# Binding the edge of a WD40 domain: a residue-by-residue walk-through

The target is a WD40 repeat domain-containing protein from an unclassified *Microcoleus*, and the stretch used here may be one domain of it. The binder is a 93-residue minibinder.

Target sequence: MRVWLLARSHKLSRFSSSDGTIKLWNLRSRECSQTIKGYANCLAFSRDGQTLAAGGWDRNIQLRQLSNPDSSITLAGHFNSINAIVFSPDGRTVVSASADGNLKFWNARTGEQIHTLGGHRAAVTCLTFSRDGETVITGSLDKTIKFWGIN

Starting binder sequence: MFREVSAVESLEELIESFRDVLDIEDLEEGEIGREMFAEFVKIVAAVFGYEDFIEEFLEEKGLEDVEDLDDEQFKELLREFIEYFEENREEFQ

Predicted complex (target, then binder):
């Protein structure tokens, strides 16, 4: 299974997840550069490429430092599948979108949940972070697109 | 303290937004910036099921991502979106 990322940070990477592992592929060399245990529907890399967030149908997100991928922090709190994950541009925040209709903000270092945003009437299927870190955009099966900004 | 600040709740609102962008002479000088609007277009494609449309457009240009389009190519994409909506309006009821 091939999945491409909406995240902007690693144009030359993609992953597959079908056998209980997540394989990271360097598209330029066309070689598998890293294999990580687990399943994922979606992935995100921090801008510096050192942190991986992986989420899926088990409602959880695993944060991993790529230098020590056997250890992870579990981000738990969504009531349904994780459909999309992004890092803030400064790498300090993870934002997740779920089939539960919510977005959640997480501290990327500690894994602590910072904030939950509701408002979509159906699964949130996609999200992105503006490069200045001040806006998040989400799309949903409710056929709306919402803009979320810093007050 | 993120909060909802706006929304696009209909295809008509979406088309209006695309037309506003077409009137901007230099997308990098606009308030939103070229990269932010490229991300918005990707979200639009995902929400309304136009990923294949974007992929075909990029393949014809030999490009891999919407953010790789120059301003004229990006505006061409938006015009093609608008034309598609106008031709298929009944499908979006």
């Amino acid at each position: 299974m091939r999945v491409w990322l909406l995240a902007r940070s690693h144009k030359l990477s993609r992953f597959s997840s079908s056998d209980g592992t997540i394989k990271l592929w360097n598209l330029r060399s066309r070689e598998c550069s890293q294999t990580i245990k687990g399943y994922a529907n979606c992935l995100a890399f921090s801008r510096d490429g050192q942190t991986l967030a992986a989420g899926g149908w088990d409602r959880n997100i695993q944060l991993r430092q790529l230098s020590n991928p056997d250890s992870s922090i579990t981000l738990a709190g969504h009531f349904n599948s994780i459909n999309a994950i992004v890092f803030s541009p400064d790498g300090r925040t993870v934002v997740s979108a779920s089939a539960d209709g919510n977005l959640k903000f997480w501290n990327a270092r500690t894994g602590e949940q910072i904030h939950t945003l509701g408002g979509h009437r159906a699964a949130v299927t996609c999200l992105t972070f503006s490069r200045d870190g001040e806006t998040v955009i989400t799309g949903s099966l409710d056929k709306t697109i919402k803009f979320w900004g810093i007050n | 303290m993120f909060r909802e600040v706006s929304a696009v709740e209909s295809l008509e609102e979406l088309i209006e937004s695309f037309r506003d962008v077409l009137d901007i002479e230099d997308l990098e000088e606009g308030e939103i910036g070229r990269e932010m609007f490229a991300e918005f277009v990707k979200i639009v494609a995902a929400v309304f099921g136009y990923e294949d449309f974007i992929e075909e457009f990029l393949e014809e240009k030999g490009l891999e991502d919407v953010e790789d389009l120059d301003d004229e190519q990006f505006k061409e994409l938006l015009r093609e979106f608008i034309e598609y909506f106008e031709e298929n309006r009944e499908e979006f009821q």

Every structure and outcome below is computed, not measured: each effect comes from comparing the interface scores a structure prediction model gives to two designs.

## The site

The binder meets the target near its C-terminal end in two ways. Its first strand, residues 3 to 8, runs along the target strand from Thr144 to Gly149, and the two are joined by backbone hydrogen bonds. Its second helix lies across a mostly greasy surface that includes target Cys126, Leu127, Ile137, Ile145 and Phe147. Just before the strand, binder Phe2 sits among target Phe105, Phe129, Val136 and Trp148. Charge matters at the rim, where target Arg131 and Lys146 face binder acids.

Each mutant is compared with the reference, the best design so far. At first, that is the starting design.

## The N-terminal strand and its neighbors

The first mutant carries p.Phe2Tyr and p.Phe40Asn. In the reference, Phe2 fills the aromatic pocket described above, and Phe40, on the second helix, packs against target Ile145 and Phe147. The mutant strongly underperforms the reference in silico. The model no longer places either new residue with confidence, so there are no new contacts to read. A likely factor is polarity, since both swaps bring polar groups to greasy surroundings, but the two effects can't be separated.

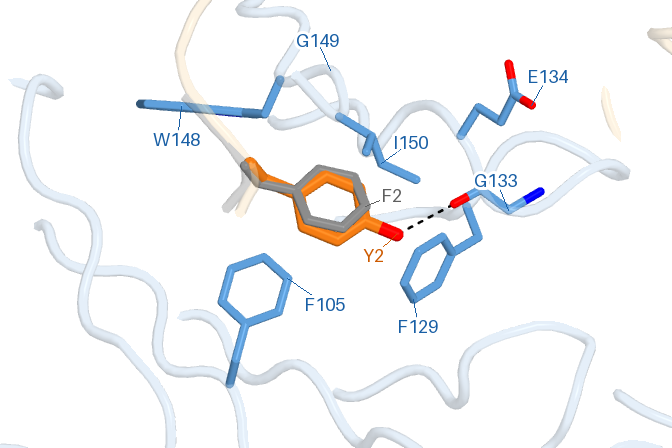
Close-up of p.Phe2Tyr near target Phe105, Phe129 and Trp148, with the old side chain in gray, the new one in orange and the target's residues in blue. Only one of the repeated predictions is pictured each time, with dashes for its possible hydrogen bonds; only those that persist from model to model count as bonds in the text.

The next mutant combines p.Arg3Asn with p.Phe40Ala. Arg3 pairs with target Gly149 through its backbone and lies against target Asn151; Phe40 is as before. The pair is predicted to be deleterious. Asn3 keeps the backbone bond but loses Asn151, while Ala40 makes only a fleeting contact with target Ile137. Binder Val5 also loses its packing on target Phe147. Both new side chains are smaller, which probably leaves part of the surface uncovered.

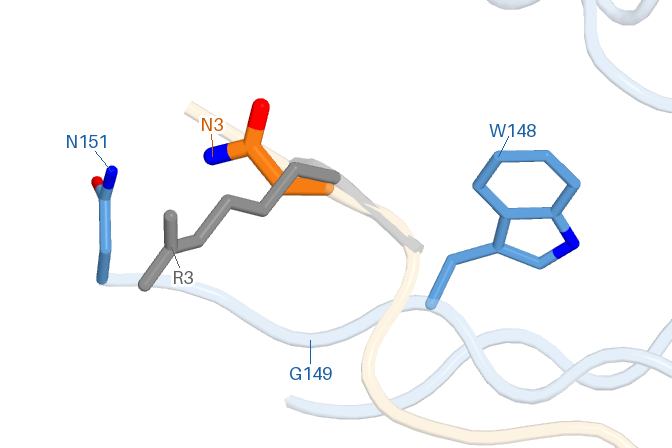
Close-up of p.Arg3Asn with target Trp148, Gly149 and Asn151.

Three swaps come together next: p.Glu4Leu, p.Val8Phe and p.Ile15Val. Glu4 packs on target Lys146 and Trp148 and forms a salt bridge with Lys146. Val8 bonds to target Ile145 through its backbone, and residue 15, on the first helix, has no steady target contact. This mutant outperforms the reference in silico and replaces it, so all three swaps are carried forward. Leu4 gives up the salt bridge but still packs on Lys146 and Trp148. Phe8 keeps the backbone bond and adds packing on target Phe147. Elsewhere, binder Leu14 gains target Ile145 and Phe40 gains Ile137. Added greasy and aromatic contact is a plausible reason, though no single swap can claim the gain.

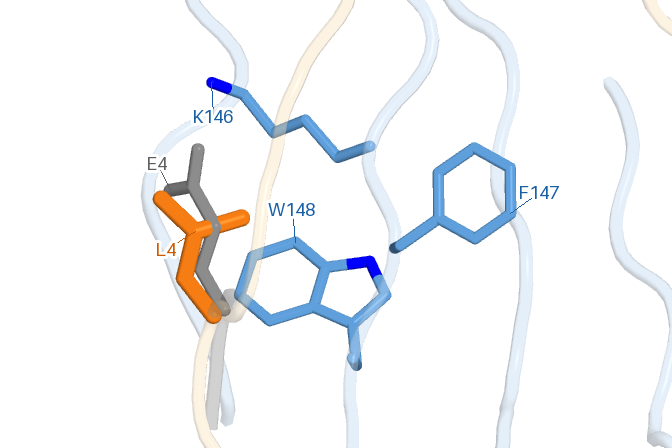
Close-up of p.Glu4Leu with target Lys146, Phe147 and Trp148.

## The helix face

With Leu4, Phe8 and Val15 now in the reference, a mutant brings p.Phe40Met and p.Asp68Glu. Phe40 packs on target Ile137, Ile145 and Phe147; Asp68, in a loop, has no steady target contact. The change is expected to reduce affinity. Met40 holds on to Phe147 alone, and Glu68 still touches nothing steadily. Binder Phe2 loses a backbone hydrogen bond to target His115, and Glu9 loses its contact with Thr144. Met is greasy but not aromatic, so it may be a poorer partner for this surface.

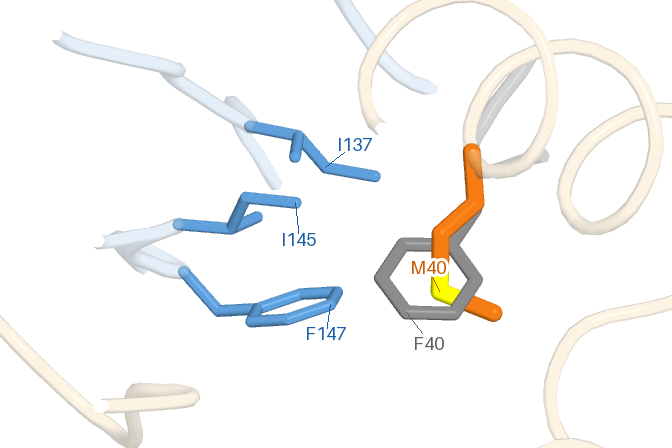
Close-up of p.Phe40Met with target Ile137, Ile145 and Phe147.

The following mutant carries p.Arg3Trp and p.Val47Gln. Arg3 has the contacts already described. Val47, farther along the second helix, packs on target Gly139, Lys143 and Ile145, and its backbone hydrogen-bonds to Lys143. In silico, this mutant falls far short of the reference. Neither new residue is placed confidently, so the contacts can't explain the drop. Putting a polar Gln where Val meets Ile145 may contribute, as may the bulk of Trp3.

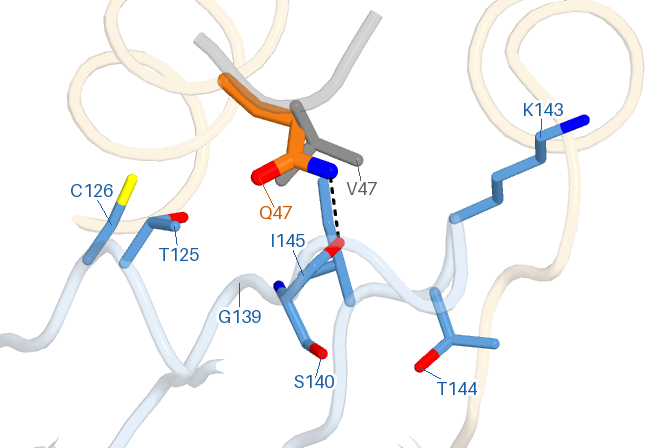
Close-up of p.Val47Gln with target Cys126, Gly139, Lys143 and Ile145.

Next come p.Met36Ala and p.Glu64Asp. Met36 packs on target Ser130, Thr135 and Ile137, while Glu64, in a loop, has only a passing contact with target Arg8. The mutant is predicted to be deleterious. Ala36 just grazes target Phe129 and Ser130, and Asp64 has no steady contact. Binder Ile43 gains Leu127 and Phe48 gains Ile145, but Leu14 loses Ile145. The short Ala side chain probably can't fill the space Met36 occupies.

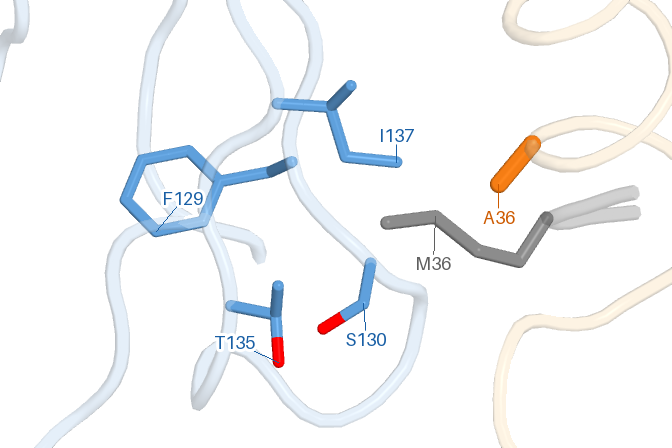
Close-up of p.Met36Ala with target Phe129, Ser130, Thr135 and Ile137.

Another mutant pairs p.Ala46Leu with p.Asp68Pro. Ala46 lightly touches target Cys126, and Asp68 remains clear of the target. The reference stays in place, because this combination underperforms it in silico. Leu46 does pack more firmly on Cys126, and binder Val47 and Phe48 gain Thr144 and Ile145. In exchange, Glu9 loses Thr144, Leu14 loses Ile145 and Met36 loses Ile137. The larger Leu may disturb its neighbors, but the proline swap could also matter, and the contacts don't settle it.

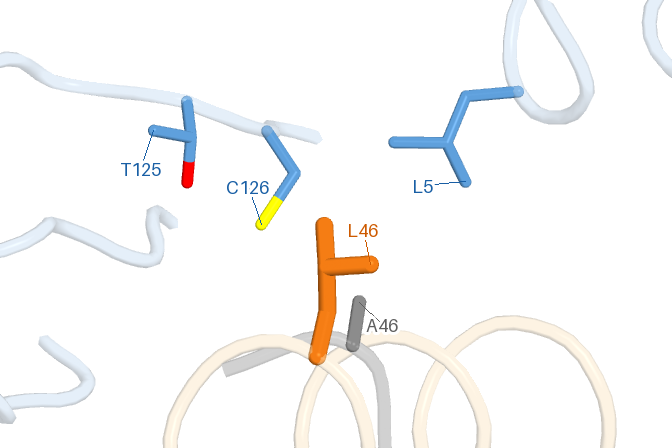
Close-up of p.Ala46Leu with target Leu5, Thr125 and Cys126.

The neighbors Glu39 and Phe40 then change together, as p.Glu39Gln and p.Phe40His. Glu39 packs on target Thr128; Phe40 packs on Ile137, Ile145 and Phe147. Predicted affinity drops sharply. The model gives no trustworthy placement for either new side chain. His is aromatic but more polar than Phe, which may suit this greasy patch poorly.

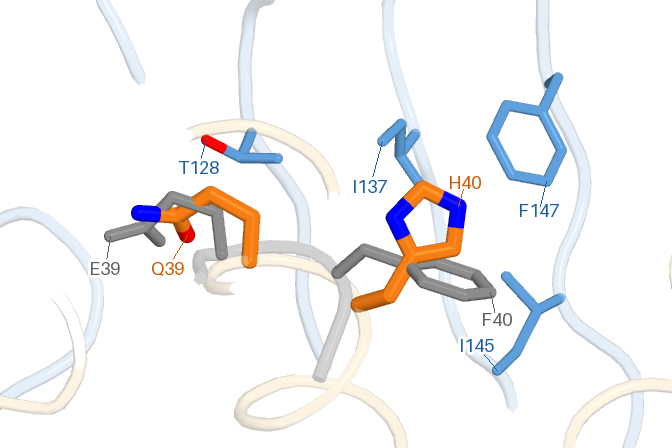
Close-up of p.Phe40His and p.Glu39Gln with target Thr128, Ile137, Ile145 and Phe147.

## The strand and the charged rim

Back on the strand, a mutant carries p.Leu4Tyr, p.Val5Ala and p.Asp65Tyr. Leu4 packs on target Lys146 and Trp148. Val5 pairs with target Phe147 through its backbone and packs on Gly149. Asp65 only brushes target Arg8. The combination is predicted to be strongly deleterious. Tyr4 keeps both of its partners and Ala5 keeps its backbone bond, but Ala5 loses the packing, Tyr65 has no steady contact and binder Phe48 lets go of target Lys143. The smaller Ala5 may be part of the cause, though the contact changes look modest for so large a drop.

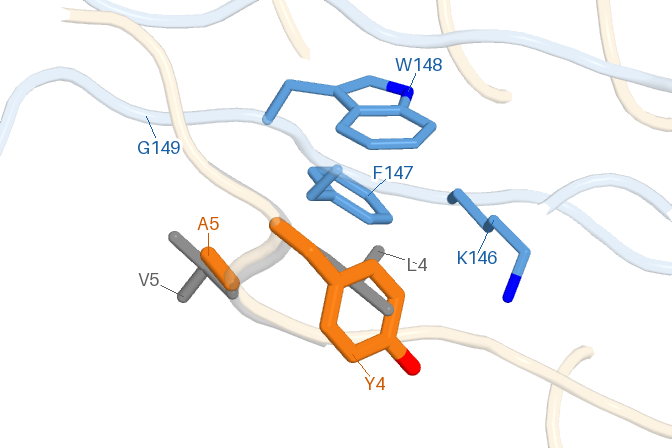
Close-up of p.Leu4Tyr and p.Val5Ala with target Lys146, Phe147, Trp148 and Gly149.

The next pair is p.Phe48Leu and p.Glu67Trp. Phe48, on the second helix, packs on target Lys143; Glu67, in a loop, lightly touches target Arg8 and Arg131. This mutant strongly underperforms the reference in silico. Leu48 has no steady target contact, while Trp67 packs on Arg131. Binder Glu9 swaps its Thr144 contact for a salt bridge with Lys146, and Ile43 gains Leu127. However, Phe40 loses Ile137 and Val47 loses its backbone bond to Lys143. Removing a negative charge near two arginines may be unfavorable, but the loss at position 48 is an equally open explanation.

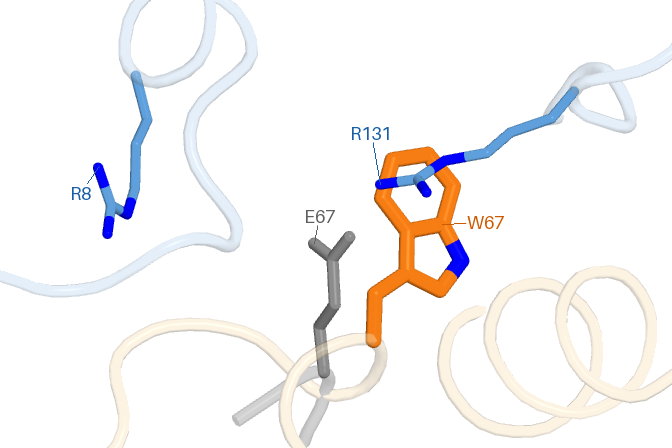
Close-up of p.Glu67Trp with target Arg8 and Arg131.

Three swaps follow: p.Leu4Phe, p.Ser10Lys and p.Glu35Gly. Leu4 is as before, Ser10 just touches target Lys143, and Glu35 both packs on target Arg131 and forms a salt bridge with it. A large loss of affinity is expected. None of the three new residues is placed with confidence. Charge offers a likely reason: Lys10 brings a positive charge near Lys143, and Gly35 removes the negative charge facing Arg131. The share due to Phe4 is unknown.

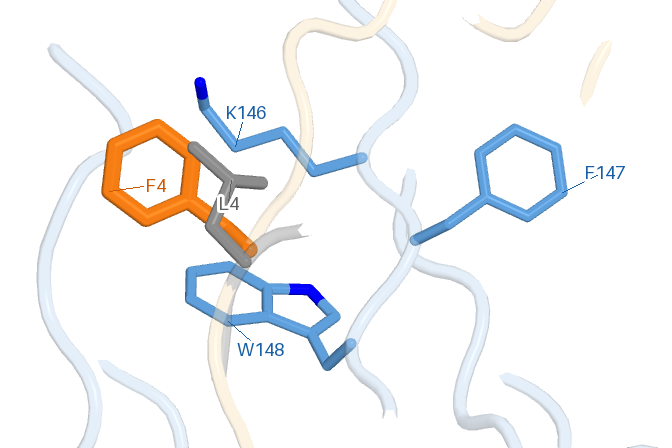
Close-up of p.Leu4Phe with target Lys146, Phe147 and Trp148.

Now p.Ser6Arg and p.Ile32Phe are made together. Ser6 joins target Phe147 by a backbone hydrogen bond, and Ile32, in a loop, has no steady target contact. The mutant is predicted to be beneficial and becomes the new reference, carrying both swaps forward. Arg6 keeps the backbone bond and also packs on Phe147, which Phe32 now reaches as well. Binder Met36 gains Phe147 and Ile43 gains Leu127, whereas Ala7, Glu9 and Phe40 lose Lys146, Thr144 and Ile137 respectively. Fuller coverage of the large aromatic Phe147 plausibly outweighs those losses, but the two swaps can't be credited separately.

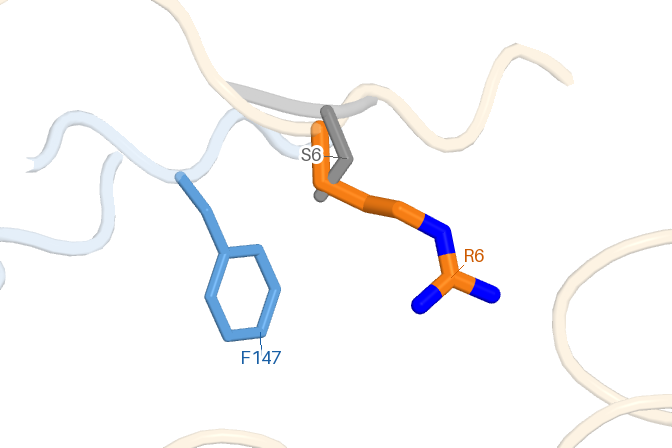
Close-up of p.Ser6Arg with target Phe147.

## Strand and helix together

Against this reference, a mutant makes p.Val5Ile, p.Glu39Gln and p.Ile43Val. Val5 pairs with target Phe147 and packs on Phe147, Trp148 and Gly149. Glu39 hydrogen-bonds to and packs on target Thr128. Ile43 packs on Cys126, Leu127, Thr128, Ile137 and Ile145. The combination is predicted to be neutral, so the reference stays. Ile5 and Gln39 keep their contacts, and Val43 retains only Ile137 and Ile145. These are conservative changes in size or shape, which may explain why little shifts.

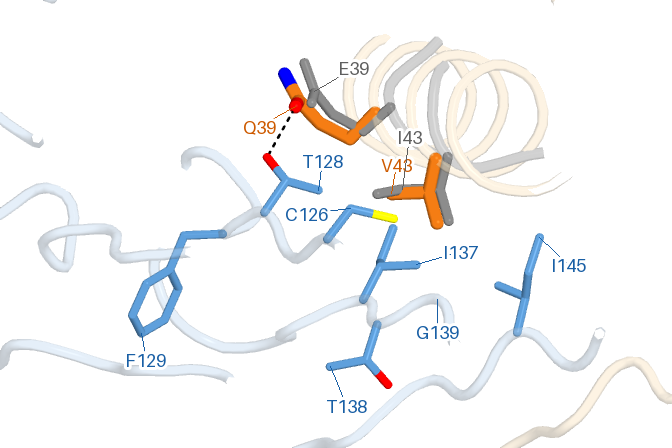
Close-up of p.Ile43Val and p.Glu39Gln with target Cys126, Thr128, Ile137 and Ile145.

Position 5 changes again, as p.Val5Ile, this time with p.Met1Ser and p.Phe48Tyr. Met1 packs on target His115, Val5 is as just described, and Phe48 packs on Lys143. In silico, the mutant performs on a par with the reference, which is kept. Ser1 makes only loose contacts around His115 and the target's C-terminal end. Ile5 matches Val5, and the Tyr48 side chain hydrogen-bonds to the backbone of Lys143. Binder Glu28 gains a salt bridge with Arg131 as Glu67 loses its own, and Met36 loses Phe147. Gains and losses may simply balance.

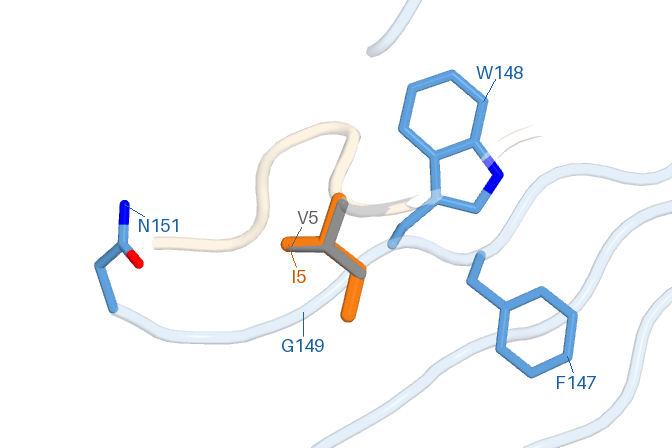
Close-up of p.Val5Ile with target Phe147, Trp148, Gly149 and Asn151.

A further mutant joins p.Val5Ile to p.Glu35Asp. Val5 has the same contacts as before. The Glu35 side chain hydrogen-bonds to the backbone of target Arg131 and packs on that residue. No real change in affinity is expected, and the reference is unchanged. Ile5 again matches Val5, while Asp35 packs on Arg131 and forms a salt bridge with it. Binder Arg3 loses its packing on Asn151. Keeping an acid opposite Arg131 probably preserves the useful charge match.

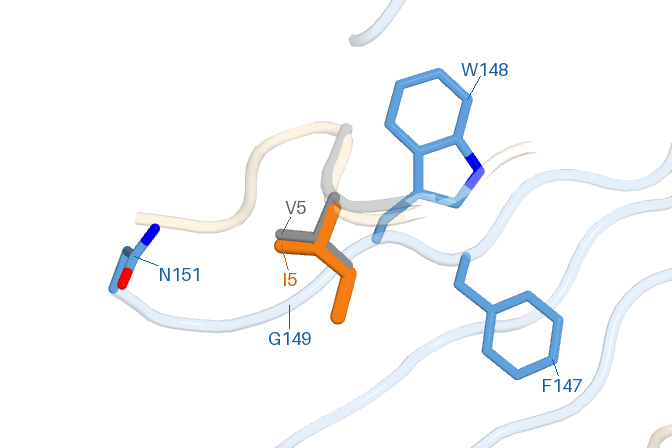
Close-up of p.Val5Ile, in the mutant with p.Glu35Asp, with target Phe147, Trp148, Gly149 and Asn151.

Finally, p.Glu35Gln, p.Met36Trp and p.Val47Trp are combined. Glu35 holds Arg131 as above; Met36 packs on target Thr135, Ile137 and Phe147; Val47 packs on Gly139, Lys143 and Ile145. This mutant is predicted to be strongly deleterious. Gln35 scarcely touches Arg131, and Trp36 loses Ile137. Trp47 reaches more of the target, including Cys126, Ser140 and Thr144, yet binder Val44 loses Ile145 and Phe48 loses Lys143. Two bulky Trp side chains may crowd the helix face, though the lost charge at position 35 could also contribute.

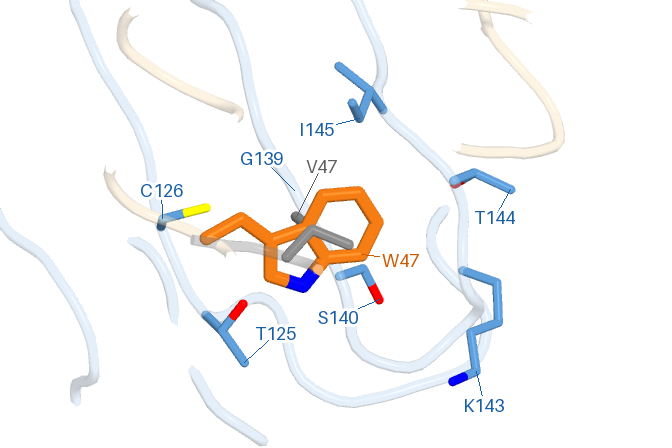
Close-up of p.Val47Trp with target Cys126, Gly139, Ser140, Lys143 and Ile145.

## The final design

The reference that remains is the best design overall. It differs from the start by p.Glu4Leu, p.Ser6Arg, p.Val8Phe, p.Ile15Val and p.Ile32Phe. It is predicted to bind better than the starting design, and the model is confident of its interface; whether it truly binds is unknown.

Final binder sequence: MFRLVRAFESLEELVESFRDVLDIEDLEEGEFGREMFAEFVKIVAAVFGYEDFIEEFLEEKGLEDVEDLDDEQFKELLREFIEYFEENREEFQ

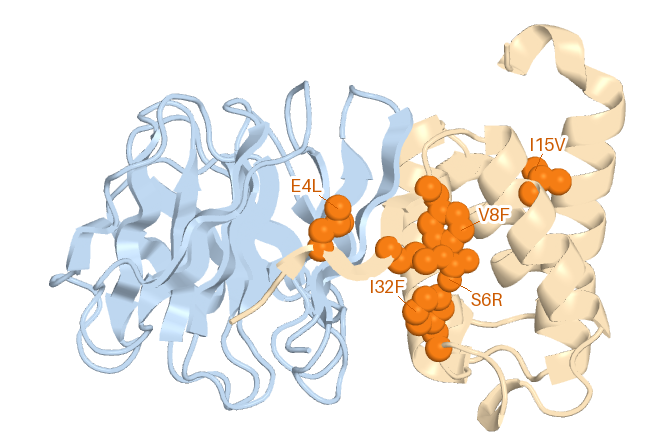
The whole final complex, with the target in pale blue, the binder in pale orange and the side chains that differ from the start as orange spheres.

## What this target wants from a binder

The predictions favor a strand that pairs with the target's 145 to 149 edge while its side chains cover Phe147 and Trp148. Leu at position 4, Arg at 6 and Phe at 8 all belong to improved designs, though none was tested alone. Position 5 accepts Val or Ile; Ala appears only in a poor combination. Arg3 is best kept, since Asn and Trp both occur in weaker mutants.

On the helix, Phe40 has the most consistent support: Asn, Ala, Met and His all accompany predicted losses, although always beside another swap. Met36 seems to need its length without the bulk of Trp, and Val47 fares poorly as either Gln or Trp. Position 43 tolerates Ile or Val, and 39 tolerates Gln in the later reference. Position 48 seems to accept Phe or Tyr, with Leu less promising.

At the rim, an acid at position 35 suits target Arg131, and Asp serves as well as Glu. Phe2 is best left in its aromatic pocket, though the evidence there is a single combined mutant. The predictions advise against polar groups on the greasy helix face, oversized side chains where the fit is close, and the loss of negative charge near Arg131. They also show that more contact is not always better, as Trp47 and Leu46 both illustrate.